# Mutating a minibinder against a DUF2190 domain-containing protein

The target is a DUF2190 domain-containing protein from Phyllobacteriaceae.

Target sequence: MLSNERNTKSRTANRRVVPVKAATVIFAGALVVNDAGKAAPGKTAAGLVGLGRAAETVDNTSGGKSIEIDAGTFLFGNSSADPVTAASIGKDVYIVDDETVAATSDTNARSVAGICFDVDDSGVWVTFA

Starting binder: FKKEIRRFKRRNKKLYERILELAKEGKFDSEEYRRLRRKYSREIRKLWRKYKKKYGIKSDADYGEFKQGVLLAA

Predicted complex (target, then binder):
């Protein structure tokens, strides 16, 4: 509990740099996840955390590379099997793959991508913090 | 199955090169880029279905590793 003012550090950049998982290719624009401290393309799995959108293509075949990831609001594909709808606006959406999100966790088989900001005929606008 | 992956990469070489070109130009928020990425993903999914059929695989659990293997193949 604070009893005085705190000089809390801040920053305004929406971009972070994360080491890429070994033997992994990430395309620019992809949904990127944190997989146990490494950046990886989004996939259907538990235990992942949505980080944002890849700002570059990285081929980490040889290892040792990092990737720039943007937070913000970006457009991804809508799952045909478990579609995000207007009822989902403001709620969590879930990672299907590196370009697609879905409305539900499919009984905890999927990890959270981010928050549904909007949905339209073009896809799902997902906000990453 | 390696021969099928190599044929796939030859068939889709121009598509892959166009995707990389648009990314280098910073156009990865464009409708064209997203459309081409979806097209390439659909082609990999078709190849995955052939792979599953050939080896009697019932689950999609290994699709992510399969996709990365295709992208990394020489």
């Amino acid at each position: 509990m604070l009893s005085n003012e705190r000089n809390t550090k801040s920053r305004t950049a929406n971009r972070r740099v994360v080491p890429v998982k070994a033997a992994t290719v990430i395309f620019a624009g992809a949904l990127v996840v944190n997989d146990a401290g490494k950046a990886a393309p989004g996939k259907t799995a538990a235990g992942l955390v949505g980080l944002g959108r890849a700002a570059e293509t990285v081929d980490n075949t040889s290892g040792g590379k990092s990737i720039e990831i943007d937070a913000g609001t970006f457009l991804f594909g809508n799952s045909s099997a478990d579609p995000v709808t207007a009822a989902s606006i403001g709620k969590d959406v879930y990672i299907v793959d590196d370009e697609t999100v879905a409305a539900t966790s499919d009984t905890n088989a999927r990890s959270v991508a981010g928050i549904c900001f909007d949905v339209d005929d073009s896809g799902v606008w997902v906000t990453f913090a | 199955f390696k021969k099928e992956i190599r044929r796939f990469k030859r068939r889709n070489k121009k598509l892959y090169e166009r995707i990389l070109e648009l990314a280098k130009e910073g156009k990865f928020d464009s409708e064209e880029y997203r459309r081409l990425r979806r097209k390439y993903s659909r082609e990999i999914r078709k190849l995955w279905r052939k792979y599953k059929k050939k080896y009697g695989i019932k689950s999609d659990a290994d699709y992510g590793e399969f996709k990365q293997g295709v992208l990394l193949a020489a």

All structures are computed, and every statement about binding comes from a prediction rather than a measurement.

## Gly64Tyr

Q: Binder Gly64, in helix 3, makes no steady target contact. Is Gly64Tyr predicted to disrupt association?

A: No, predicted association is strongly promoted. Tyr64 packs against target Lys43 and Asp97 and hydrogen-bonds to the Val96 backbone, probably filling surface that glycine leaves bare. This mutant becomes the current lead.

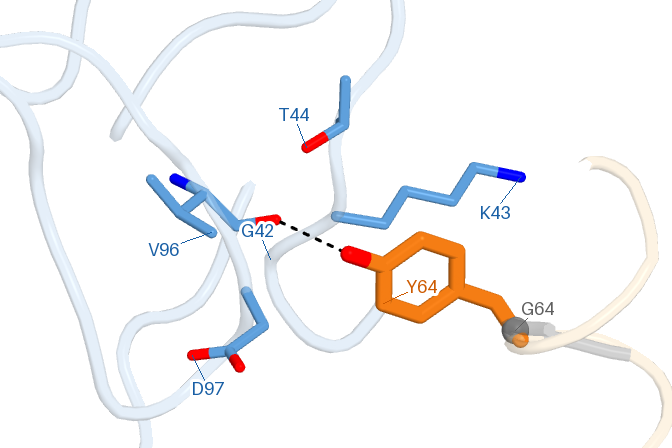
Gly64Tyr near target Lys43, Val96 and Asp97, with the old residue gray, the new one orange and the target's residues blue. Throughout, dashed lines are the polar contacts of just the one model drawn; the text follows the consensus of the predictions, so the two can differ.

## Arg38Pro

Q: In helix 2, the backbone of binder Arg38 hydrogen-bonds to target Glu99. Gain, loss or no change from Arg38Pro?

A: A large predicted loss, with no reliable bound arrangement. Proline lacks a backbone NH and likely distorts this helix. The mutation is dropped.

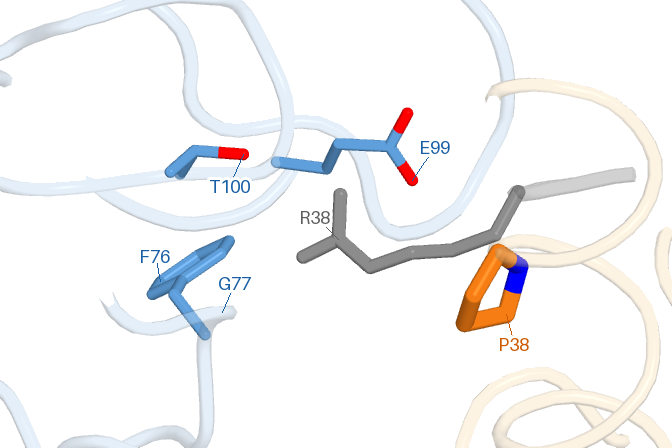
Arg38Pro near target Glu99 and Thr100.

## Gln68His

Q: Binder Gln68, in helix 3, rests on target Thr24 and hydrogen-bonds to the Val25 backbone. Is the Gln68His mutant expected to bind more tightly than the current lead?

A: No, much less tightly, and its placement becomes uncertain. A rigid ring may be unable to meet this strand as glutamine's flexible amide does. Gln68 stays.

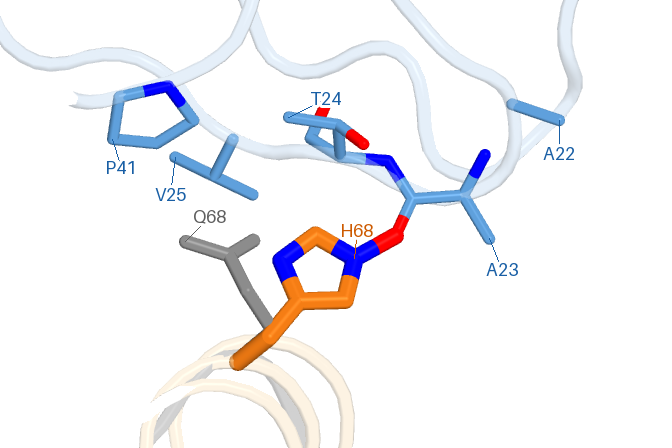
Gln68His near target Thr24 and Val25.

## Asp29Gln

Q: Asp29, in a binder loop, forms a salt bridge with target Arg53. Against this target, does the Asp29Gln mutant have higher predicted affinity than the current lead?

A: No; predicted binding is far weaker. Gln29 packs against Arg53 and hydrogen-bonds to it, but is neutral, suggesting that the charge matters. Asp29 is kept.

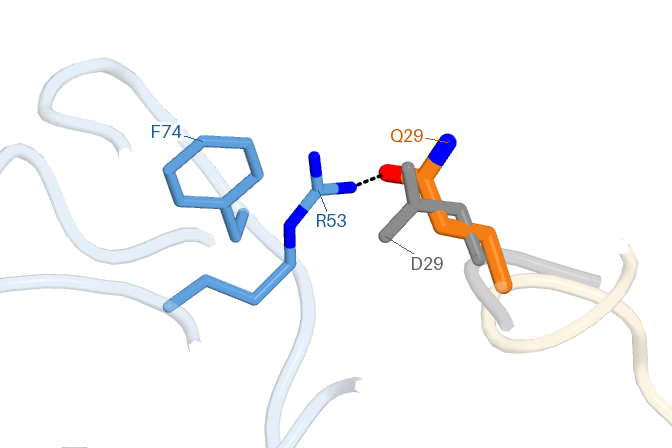
Asp29Gln near target Arg53.

## Phe28Trp

Q: Phe28, in the same binder loop, lies against target Ala28, Gly29, Arg53 and Ala55. Does Phe28Trp weaken modelled binding?

A: Yes, greatly. Tryptophan touches the same residues, so the contacts offer little explanation. Its larger ring may shift the fit, since binder Arg37 trades packing on target Glu99 for Ala30. Phe28 remains.

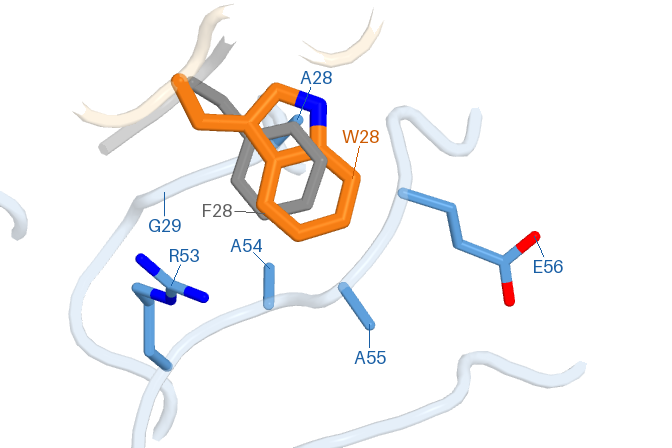
Phe28Trp near target Ala28, Gly29, Arg53 and Ala55.

## Arg37Gln

Q: Binder Arg37, in helix 2, packs against target Phe27 and Glu99 and forms a salt bridge with Asp98. Is Arg37Gln expected to disrupt association?

A: Yes, severely, and no convincing complex emerges. Shorter and neutral, glutamine probably cannot replace arginine's reach and charged head beside this acidic loop. The mutant is discarded.

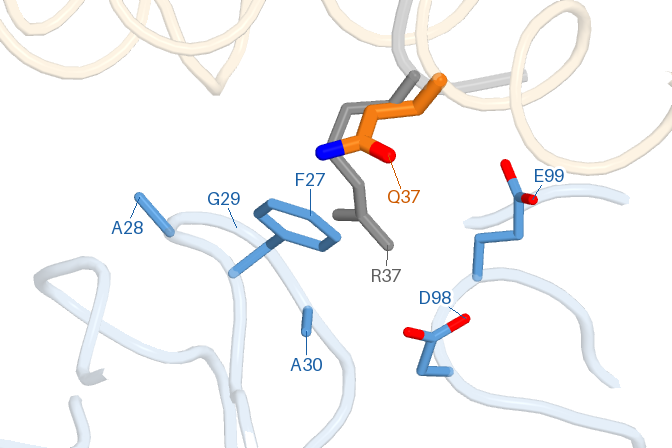
Arg37Gln near target Phe27, Asp98 and Glu99.

## Tyr33Lys

Q: Binder Tyr33, in helix 2, packs against target Ala28 and hydrogen-bonds to its backbone. Gain, loss or no change from Tyr33Lys?

A: A large computed loss, with no dependable docking position. Flexible, charged lysine is likely a poor substitute for a ring that both covers alanine and positions a hydroxyl. Tyr33 stays.

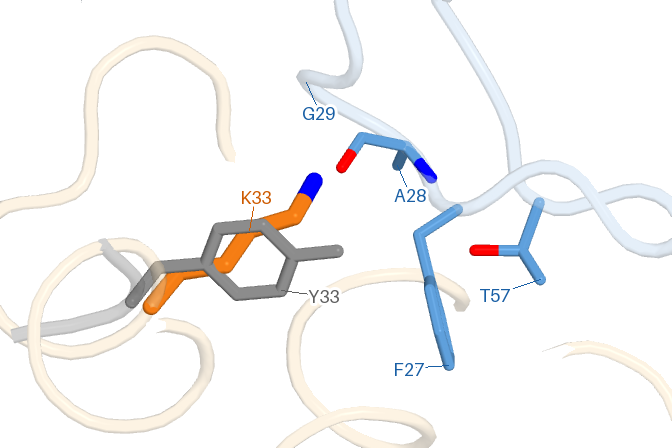
Tyr33Lys, laid onto the earlier design's pose, near target Phe27 and Ala28.

## Phe1Met

Q: Phe1, at the binder's N-terminus, has no lasting target contact. Is the Phe1Met mutant predicted to bind more tightly than the current lead?

A: Yes, more tightly. Met1 also stays clear of the target, so the contacts do not explain the gain. Phe1Met/Gly64Tyr becomes the current lead.

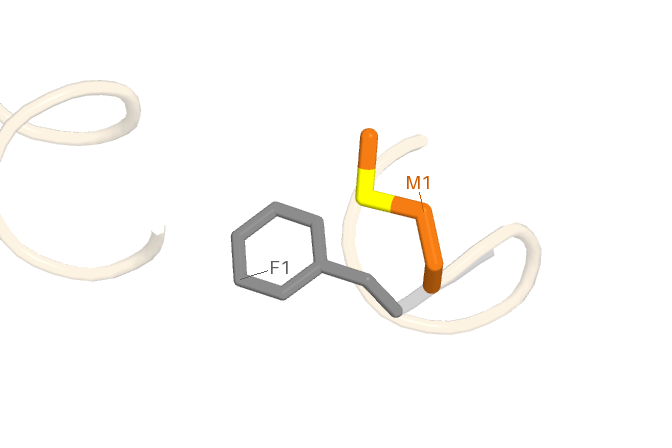
Phe1Met, with no target residue close enough to draw.

## Lys24Glu

Q: Binder Lys24, in helix 1, makes no steady target contact. Does the Lys24Glu mutant hold the target more tightly than the current lead in the prediction?

A: No, predicted binding is essentially unchanged. Glu24 finds no partner either, which probably makes the charge reversal tolerable. It is not carried forward.

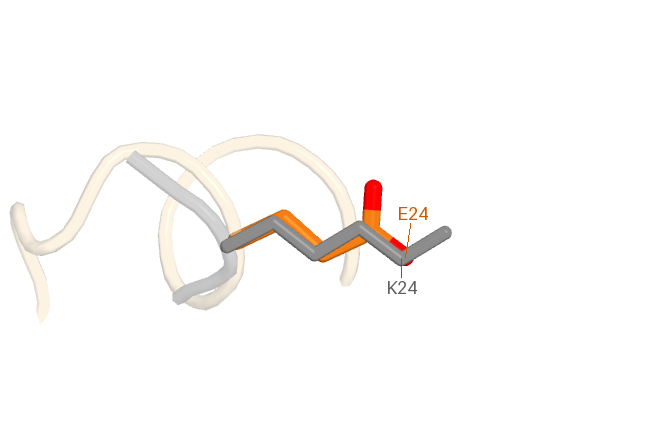
Lys24Glu, with no target residue nearby.

## Leu20Phe

Q: Binder Leu20, in helix 1, only grazes target Phe27 and Thr57. Does Leu20Phe weaken predicted binding?

A: Yes, it does. Phe20 keeps no steady target contact, and its bulk may disturb the binder's own packing. Leu20 is retained.

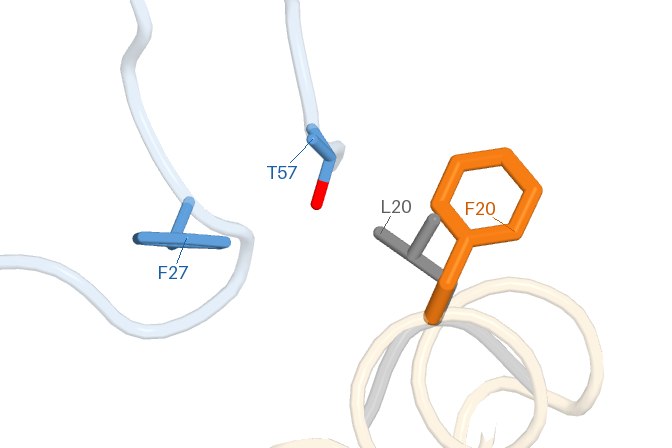
Leu20Phe near target Phe27 and Thr57.

## Arg34Leu

Q: Binder Arg34, in helix 2, packs against target Leu75. Does Arg34Leu disrupt modelled association?

A: Yes, strongly. Leu34 loses that contact, and packing also lapses between binder Phe28, Asp29 and Arg37 and target Gly29, Arg53 and Glu99, respectively. This wider loosening may contribute. Arg34 stays.

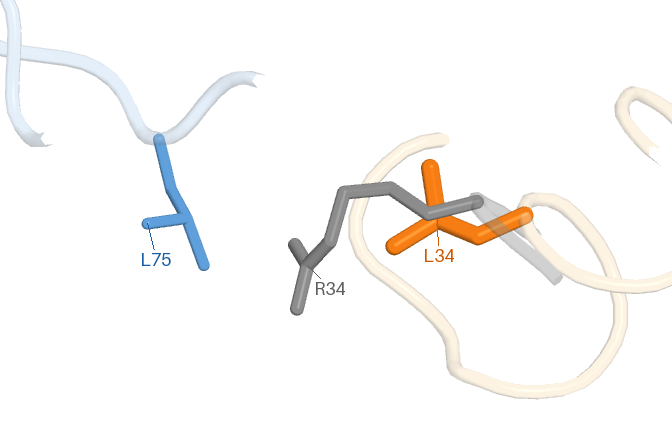
Arg34Leu near target Leu75.

## Lys67Tyr

Q: Binder Lys67, in helix 3, forms a salt bridge with target Asp98. Gain, loss or no change from Lys67Tyr?

A: A predicted gain, although the bridge disappears and Tyr67 merely brushes target Phe27. The contacts give no clear reason; perhaps the bridge is dispensable because binder Arg37 also pairs with Asp98. Phe1Met/Gly64Tyr/Lys67Tyr becomes the current lead.

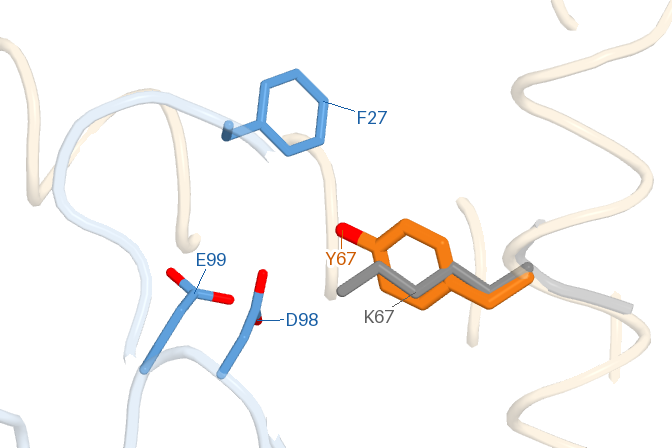
Lys67Tyr near target Phe27, Asp98 and Glu99.

## Lys13Arg

Q: Binder Lys13, in helix 1, has no regular target partner. Is the Lys13Arg mutant expected to bind more tightly than the current lead?

A: No, about as tightly. Arg13 keeps the charge and likewise stays off the target, so the interface probably feels little difference. Lys13 remains.

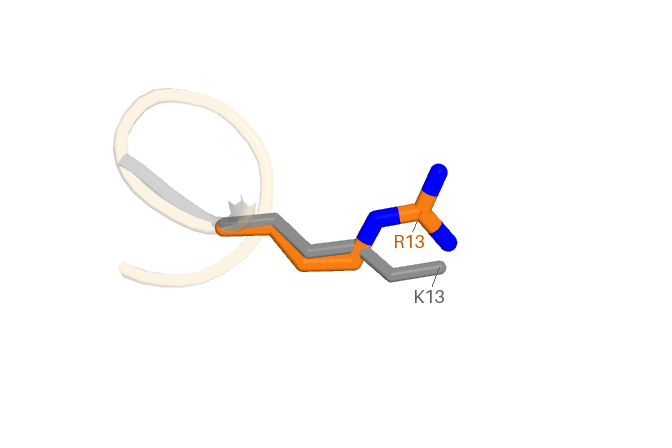
Lys13Arg, with no target residue in range.

## Gln68Leu

Q: Binder Gln68 still rests on target Thr24 and hydrogen-bonds to the Val25 backbone. Is the Gln68Leu mutant's computed grip on the target tighter than the current lead's?

A: No; predicted binding is much weaker. Leucine only skims target Ala23, Thr24 and Val25, and its side chain cannot hydrogen-bond. Binder Tyr64 also loses its bond to target Val96. Together with the histidine result, this suggests a need for glutamine's amide, so Gln68 is kept.

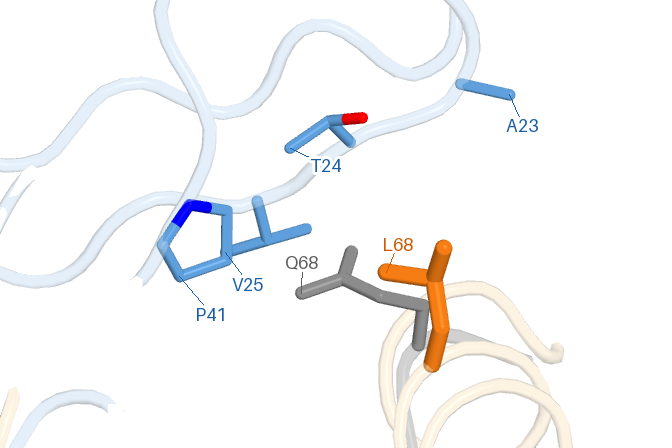
Gln68Leu near target Ala23, Thr24 and Val25.

## Arg34Ile

Q: Binder Arg34 still lies against target Leu75. Does Arg34Ile weaken predicted binding?

A: No, it looks unaffected. Ile34 loses the Leu75 contact just as leucine did, so that contact alone is unlikely to explain leucine's penalty. Other contacts hold this time, but the current lead now carries Tyr67, so side-chain shape may not be the whole difference. The mutation is not adopted.

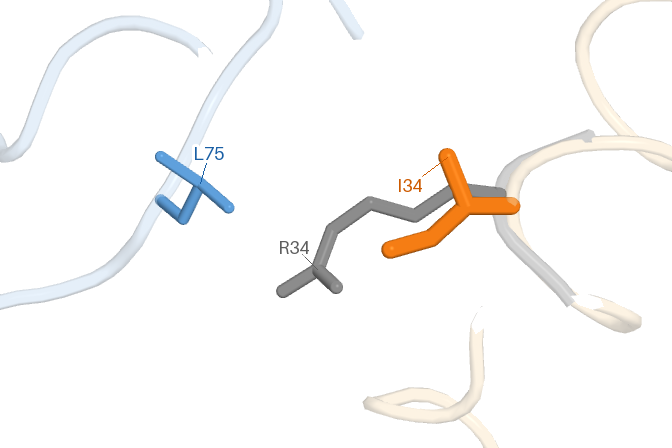
Arg34Ile near target Leu75.

## Arg37Lys

Q: Binder Arg37 packs against target Phe27 and Glu99 and now forms salt bridges with both Asp98 and Glu99. Is Arg37Lys predicted to disrupt association?

A: Yes, severely. Lysine keeps both bridges and the Phe27 contact but stops packing against Glu99, while binder Arg34 and Arg38 lose target Leu75 and Glu99, respectively. Charge alone seems insufficient; arginine's flat guanidinium group probably matters too. Arg37 stays.

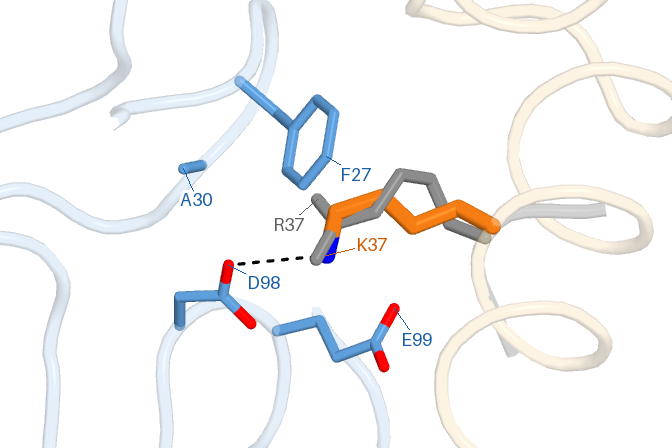
Arg37Lys near target Phe27, Asp98 and Glu99.

## The resulting design

The best design overall is Phe1Met/Gly64Tyr/Lys67Tyr. It has a confidently modelled interface and is predicted to bind far better than the starting binder.

Final binder: MKKEIRRFKRRNKKLYERILELAKEGKFDSEEYRRLRRKYSREIRKLWRKYKKKYGIKSDADYYEFYQGVLLAA

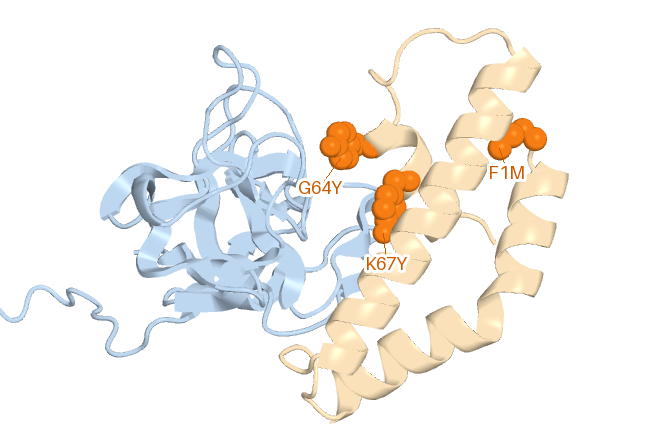
The final complex, with the target pale blue, the binder pale orange and the side chains that differ from the start as orange spheres.

## What this target wants

The predictions favor aromatic rings at three binder positions: Tyr64 against target Lys43, Thr44, Val96 and Asp97; Tyr33 on target Ala28; and Phe28 against target Ala28, Gly29, Arg53 and Ala55. They also favor precisely matched polar groups: binder Asp29 for target Arg53, Arg37 for the acidic Asp98 and Glu99, and Gln68 for the Val25 backbone.

Binder Tyr16, Ile19 and Leu71 pack around target Phe27, Leu72 meets Ala23 and Thr61, and Ser41 hydrogen-bonds to Glu99, though none is tested by mutation. Met1 and Tyr67 are favored for unclear reasons.

The predictions argue against larger rings at binder positions 20 and 28, neutralizing 29, lysine at 33, proline at 38 and replacing Arg37 or Gln68. At 34, they disfavor leucine but tolerate isoleucine, in different backgrounds.